User: My target is the large ribosomal subunit protein uL23 from Candidatus Roizmanbacteria: MTNIILKSPVVTEKATALAQKNVYAFIVSLLATKDQIRNAVESYYGVKVGSIRITIRKGKVQRVGKRMVPKLVANKKIAYITVTKGSISLFPKA

The starting minibinder is: DEEMIRELERLYKKVAKKASKRIVQITEYQIELFKKIAKEKKPDEVYTRFLFLFNMMEEILEENQ

Structure prediction before any mutation:
Amino acid sequence: MTNIILKSPVVTEKATALAQKNVYAFIVSLLATKDQIRNAVESYYGVKVGSIRITIRKGKVQRVGKRMVPKLVANKKIAYITVTKGSISLFPKA
Amino acid sequence: DEEMIRELERLYKKVAKKASKRIVQITEYQIELFKKIAKEKKPDEVYTRFLFLFNMMEEILEENQ
């Protein structure tokens, strides 16, 4: 059982707020469809997914560190997943 | 597996130096959850969970450079 669709959770202050509303953000494969994302989330977490919103975070060359070394940041596909039954335990309870 | 846990802890040390306190706490929580899953789940599922957490920490490090 592979998880090539879900690459990582998004862990930011905004993401923790969304999780309180049963909306979970994941970095997914650029090639992933909504159906593939739904199946992966439902399979791995045992939940029912309602809606899925997709956003592409554009890559760019950005400066890294004090030496301003250029680093190419690749494009990333972000899926915002609304869970209708169950919950995903990504973050500790407040 | 012990090698997976060592690699996660290596990355955790980097996250703890760079990320906010809340992000560090979330990372610790996820590592502890992985350790529980590693004892109870099939090897290929454990490896998938390891990659997921590894990638999460790499993303955090990328955002905090």

How does it sit?

Expert: It binds through its second and third helices. Binder I23, I26, M56 and I60 gather around target V11, F52 lies against target L6 through P9, and Y29 and Q30 meet the target's C-terminal tail. Binder E59, E62 and E63 pair with target R57 and K76. All structures and outcomes here are predictions, with no measurements behind them. Each candidate is compared with the template, the best design so far.

User: Binder N55 hydrogen-bonds to target K7's backbone, while E62 and E63 form salt bridges with target K76 and R57. What would you anticipate from N55P, E62S and E63R?

Expert: A predicted decline, with no reliable binding arrangement. Proline may disrupt the helix, and both acidic partners disappear, but the effects can't be separated.

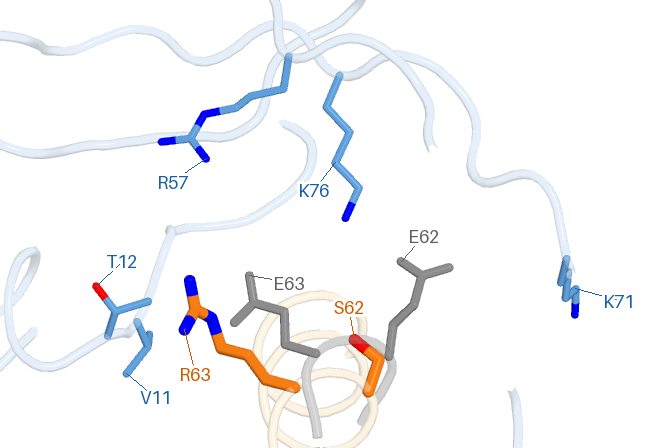
Binder E63R and E62S near target R57 and K76, with old side chains gray, new ones orange and target residues blue. Dashes in these pictures mark polar contacts in a single prediction; the text goes by what most predictions agree on, which may be fewer bonds.

User: Binder E59 touches target I27 and pairs with R57 and K76; binder M57 and Q65 have no steady contacts. What happens with M57I, E59F and Q65N?

Expert: Binding likely goes up, and this becomes the template. F59 lies against target V10, I27, R57 and K76, perhaps covering enough nonpolar surface to offset the lost salt bridges. I57 makes no steady contact, but N65 touches target Q62 and hydrogen-bonds to target R63's backbone, so credit may be shared.

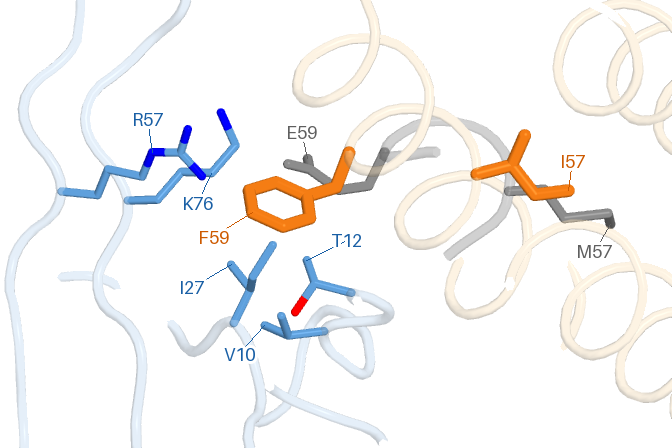
Binder E59F and M57I with target V10, I27, R57 and K76.

User: Binder I23 rests on target V11 and T12. Does I23L weaken the hold?

Expert: Yes, in the prediction. Leucine touches the same residues, but binder E62 and N65 lose target Q62. The local contacts don't explain it.

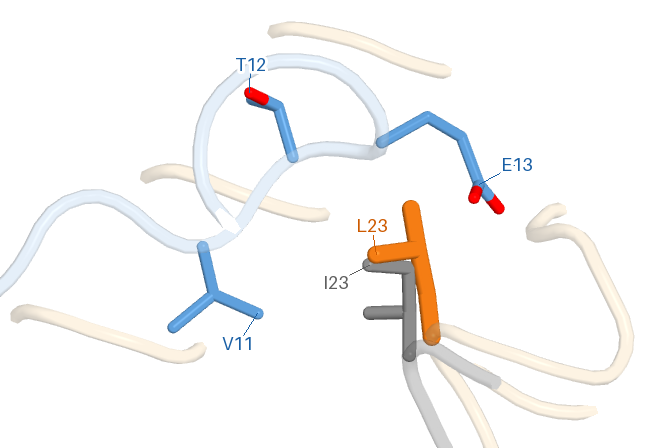
Binder I23L beside target V11, T12 and E13.

User: Binder E63 pairs with target R57. What would you expect from E63W?

Expert: A predicted decline. Tryptophan touches target T12, R57 and I78, but that salt bridge goes, along with one between binder E58 and target K71. Charge pairing seems more useful here than bulk.

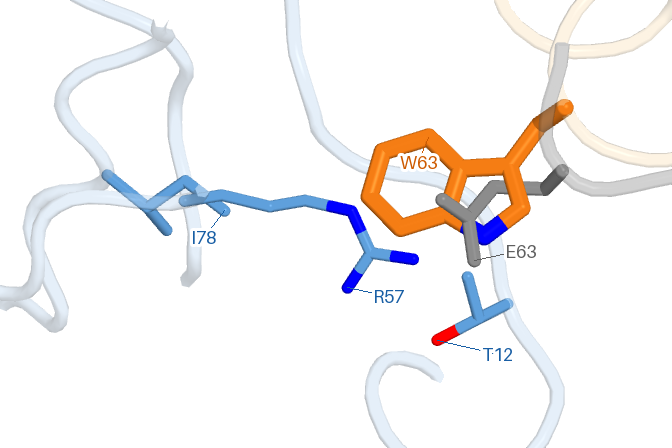
Binder E63W with target T12, R57 and I78.

User: Binder Y29 touches target P92, and F52 covers target L6 through P9 and F26. What happens with Y29I and F52L?

Expert: Binding likely goes down. I29 only grazes target P92, and L52 reaches just L6 and Y44. Losing either broad ring could be responsible.

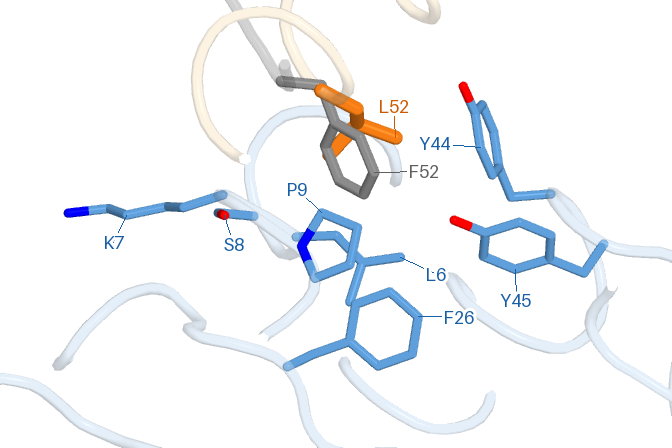
Binder F52L near target L6, P9, F26 and Y44.

User: Binder R22 touches target E13 and hydrogen-bonds to T16. Does R22Y loosen the grip?

Expert: Yes, the modelled grip is weaker. Tyrosine still touches target T16, but without the hydrogen bond or the E13 contact. A flexible, positive side chain may suit this polar spot better.

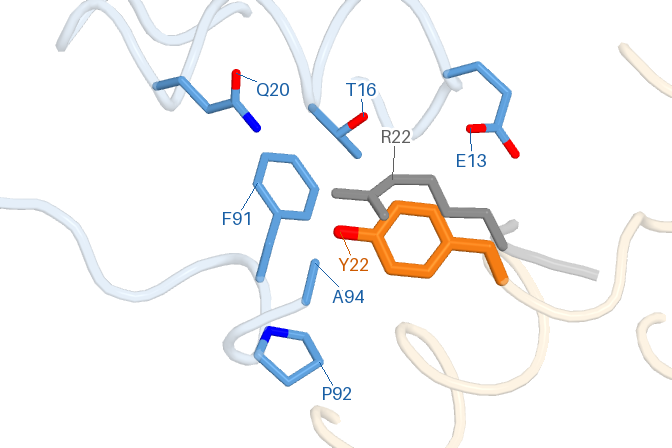
Binder R22Y near target E13 and T16.

User: Binder F52 covers the target's L6 stretch, F59 its I27 patch, and N65 meets target Q62 and R63. What do you anticipate from F52M, F59M and N65Q?

Expert: A predicted decline. M52 gains target Y44 but loses K7 and S8, M59 keeps only I27, and Q65 has no steady partner. Methionine may cover these surfaces less well than a ring, though no mutation is isolated.

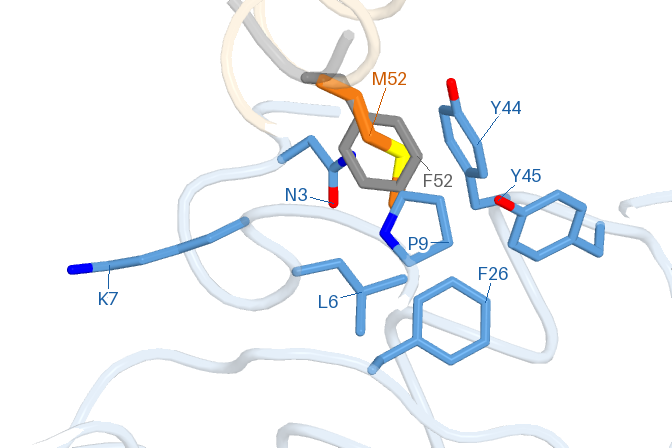
Binder F52M with target L6, P9, F26 and Y44.

User: Binder E62 pairs with target K76, touches V73 and makes a backbone hydrogen bond with target Q62. What happens with E62R?

Expert: Binding likely drops. Arginine keeps only target V73. Placing a positive charge near target K76 probably turns attraction into repulsion.

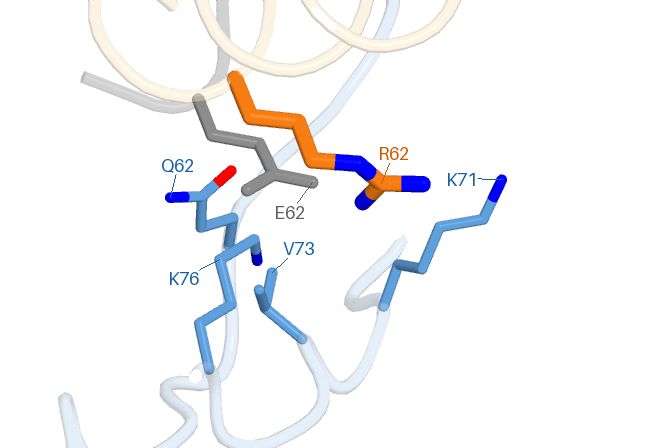
Binder E62R with target Q62, K71, V73 and K76.

User: Binder I23 sits on target V11 and T12, and F59 on V10, I27, R57 and K76. Do I23F and F59V reduce the hold?

Expert: Yes, sharply in the prediction, and no dependable pose emerges. Phenylalanine might crowd position 23, while valine might leave a gap at 59.

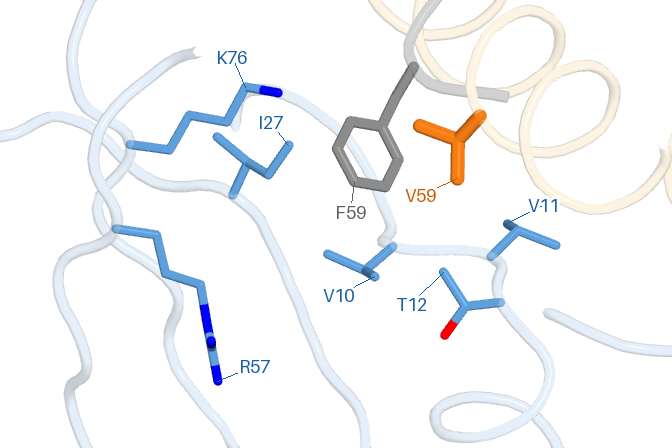
Binder F59V near target V10, I27, R57 and K76.

User: Binder R49 leans on and hydrogen-bonds to target Y44, while L51 brushes target K7. What would R49F and L51I bring?

Expert: A predicted decline. Neither new residue keeps a steady contact. Losing arginine's hydrogen bond is a plausible cause, though L51I may contribute.

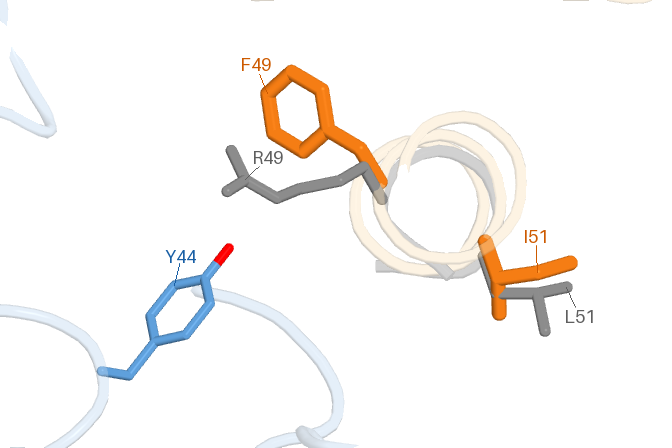
Binder R49F and L51I with target Y44.

User: Binder F52 covers target L6 through P9, E63 pairs with target R57, and N65 meets target Q62 and R63. What happens with F52A, E63L and N65G?

Expert: Binding likely falls steeply, and the pose becomes uncertain. Stripping a ring, a charge and an amide at once probably removes too many attachment points.

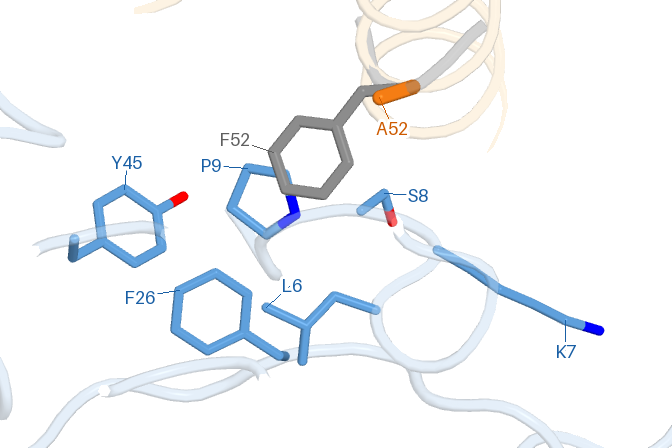
Binder F52A, laid onto the template's pose, near target L6, P9 and F26.

User: Binder Q30 hydrogen-bonds to target L90's backbone. Does Q30L weaken the hold?

Expert: Yes, greatly in the prediction, with no trustworthy pose left. Leucine's side chain cannot hydrogen-bond, which suggests that a polar link to the target's tail matters.

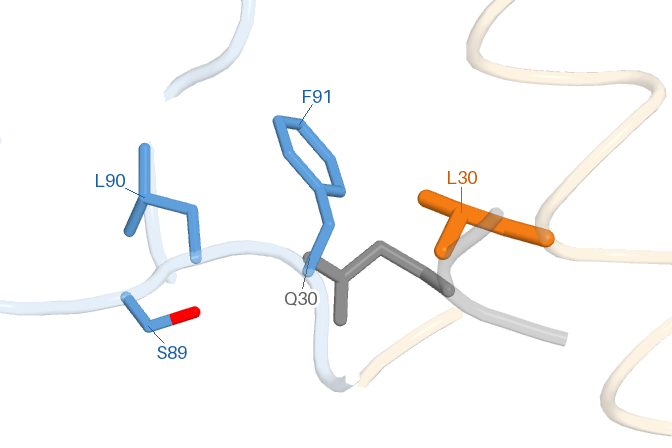
Binder Q30L near target S89, L90 and F91.

User: Binder R49 bonds to target Y44, and F59 spans target V10, I27, R57 and K76. What do you expect from R49M and F59L?

Expert: A predicted decline. M49 hardly reaches target Y44, and L59 keeps only I27 and K76. Either the missing hydrogen bond or the smaller footprint could account for it.

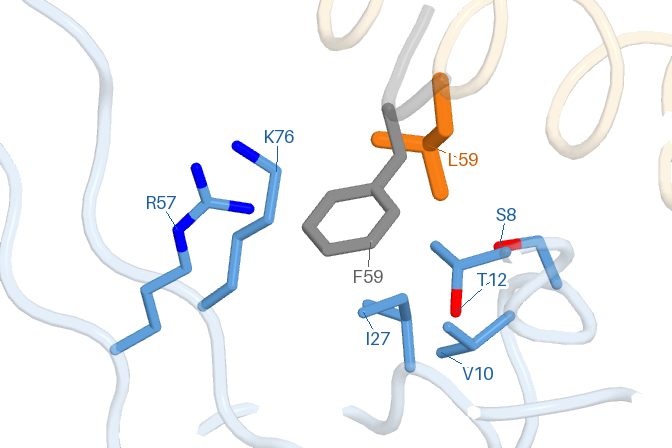
Binder F59L with target V10, I27, R57 and K76.

User: Back at binder Q30, with its bond to target L90's backbone, what happens with Q30H?

Expert: Binding likely rises a great deal, making this the template. Histidine keeps the hydrogen bond and also rests against target L90, a combination that probably explains the gain. Binder Q25 now bonds to target K93's backbone, while R22 loses its E13 contact and T16 hydrogen bond.

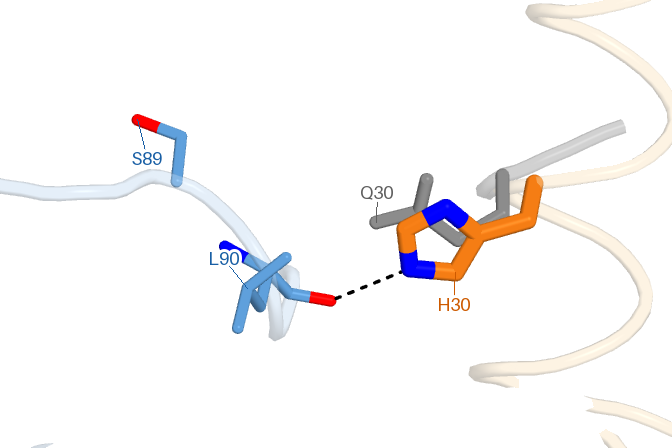
Binder Q30H beside target S89 and L90.

User: Binder Q25 has that bond to target K93, and T48 touches target N3. Do Q25R and T48F reduce the hold?

Expert: Yes, the computed hold is weaker. F48 touches target N3 and Y44, but R25 has no steady partner. The added ring may not compensate for the lost link to the tail.

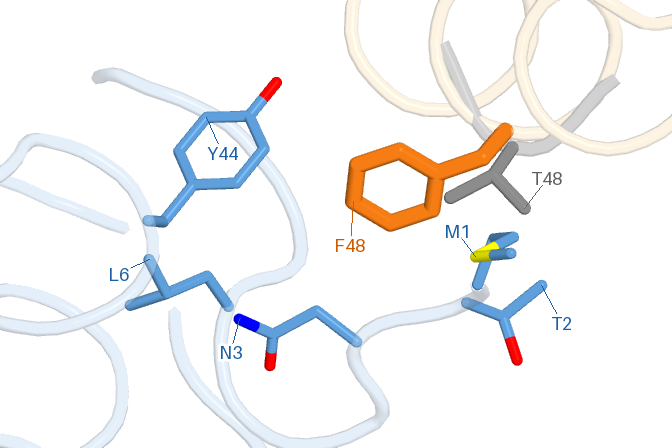
Binder T48F with target N3 and Y44.

User: Binder I23 touches target V11 and T12, Q25 bonds to target K93, and N65 meets target Q62 and R63. What would you anticipate from I23A, Q25F and N65Q?

Expert: A large predicted decline. A23 and Q65 make no steady contacts, and F25 trades its hydrogen bond for contact with target P92. Losses spread across the interface probably add up.

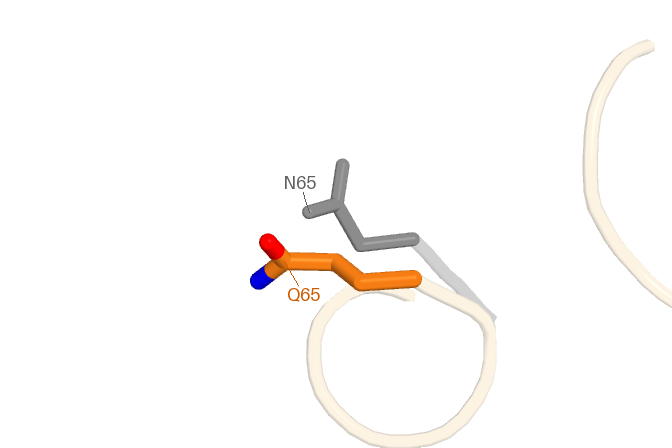
Binder N65Q, with the old binder laid onto the new pose and no target residue close enough to draw.

User: Binder D1 has no steady contact, and T48 touches target N3. What happens with D1S and T48N?

Expert: Binding likely goes up, and both mutations join the template. N48 hydrogen-bonds to target N3, a plausible source of the gain. S1 stays uninvolved, though an indirect effect can't be excluded.

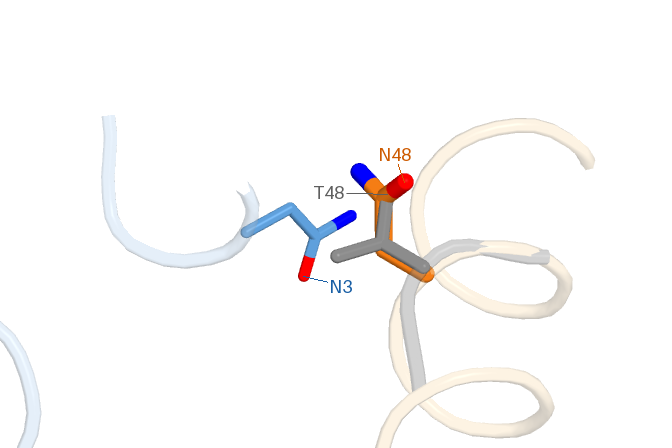
Binder T48N beside target N3.

User: Which design is best overall?

Expert: That last candidate, carrying D1S, Q30H, T48N, M57I, E59F and Q65N. It has a confidently modelled interface and is predicted to bind far better than the start: SEEMIRELERLYKKVAKKASKRIVQITEYHIELFKKIAKEKKPDEVYNRFLFLFNMIEFILEENN

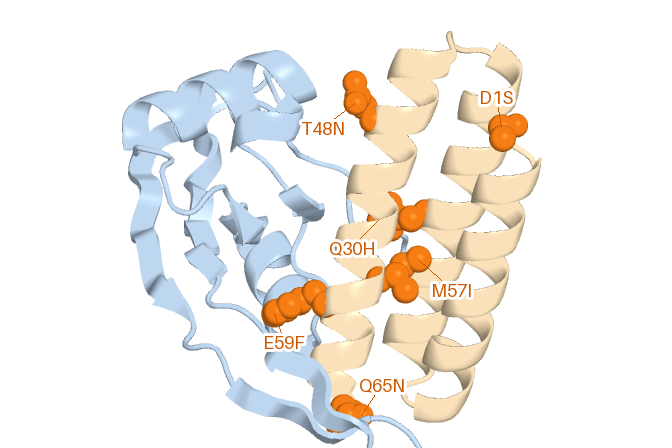
The final complex, with the target pale blue, the binder pale orange and side chains that differ from the start as orange spheres.

User: What does this target want from a binder?

Expert: The predictions favor a nonpolar center around target V11, built from binder I23, I26, M56 and I60, with phenylalanines at 52 and 59 covering the neighboring surfaces. The target's tail suits Y29 against P92 and a residue at 30 that both touches L90 and bonds to its backbone, as histidine does.

At the edges, they favor hydrogen-bonding side chains at binder 22, 25, 48, 49, 55 and 65, and glutamates at 58, 62 and 63 facing target K71, K76 and R57.

They disfavor leucine at 23 or 30, tyrosine at 22, arginine at 62 and tryptophan at 63. Replacing the ring at 52 or 59 also looks unwise, though those mutations always come alongside others.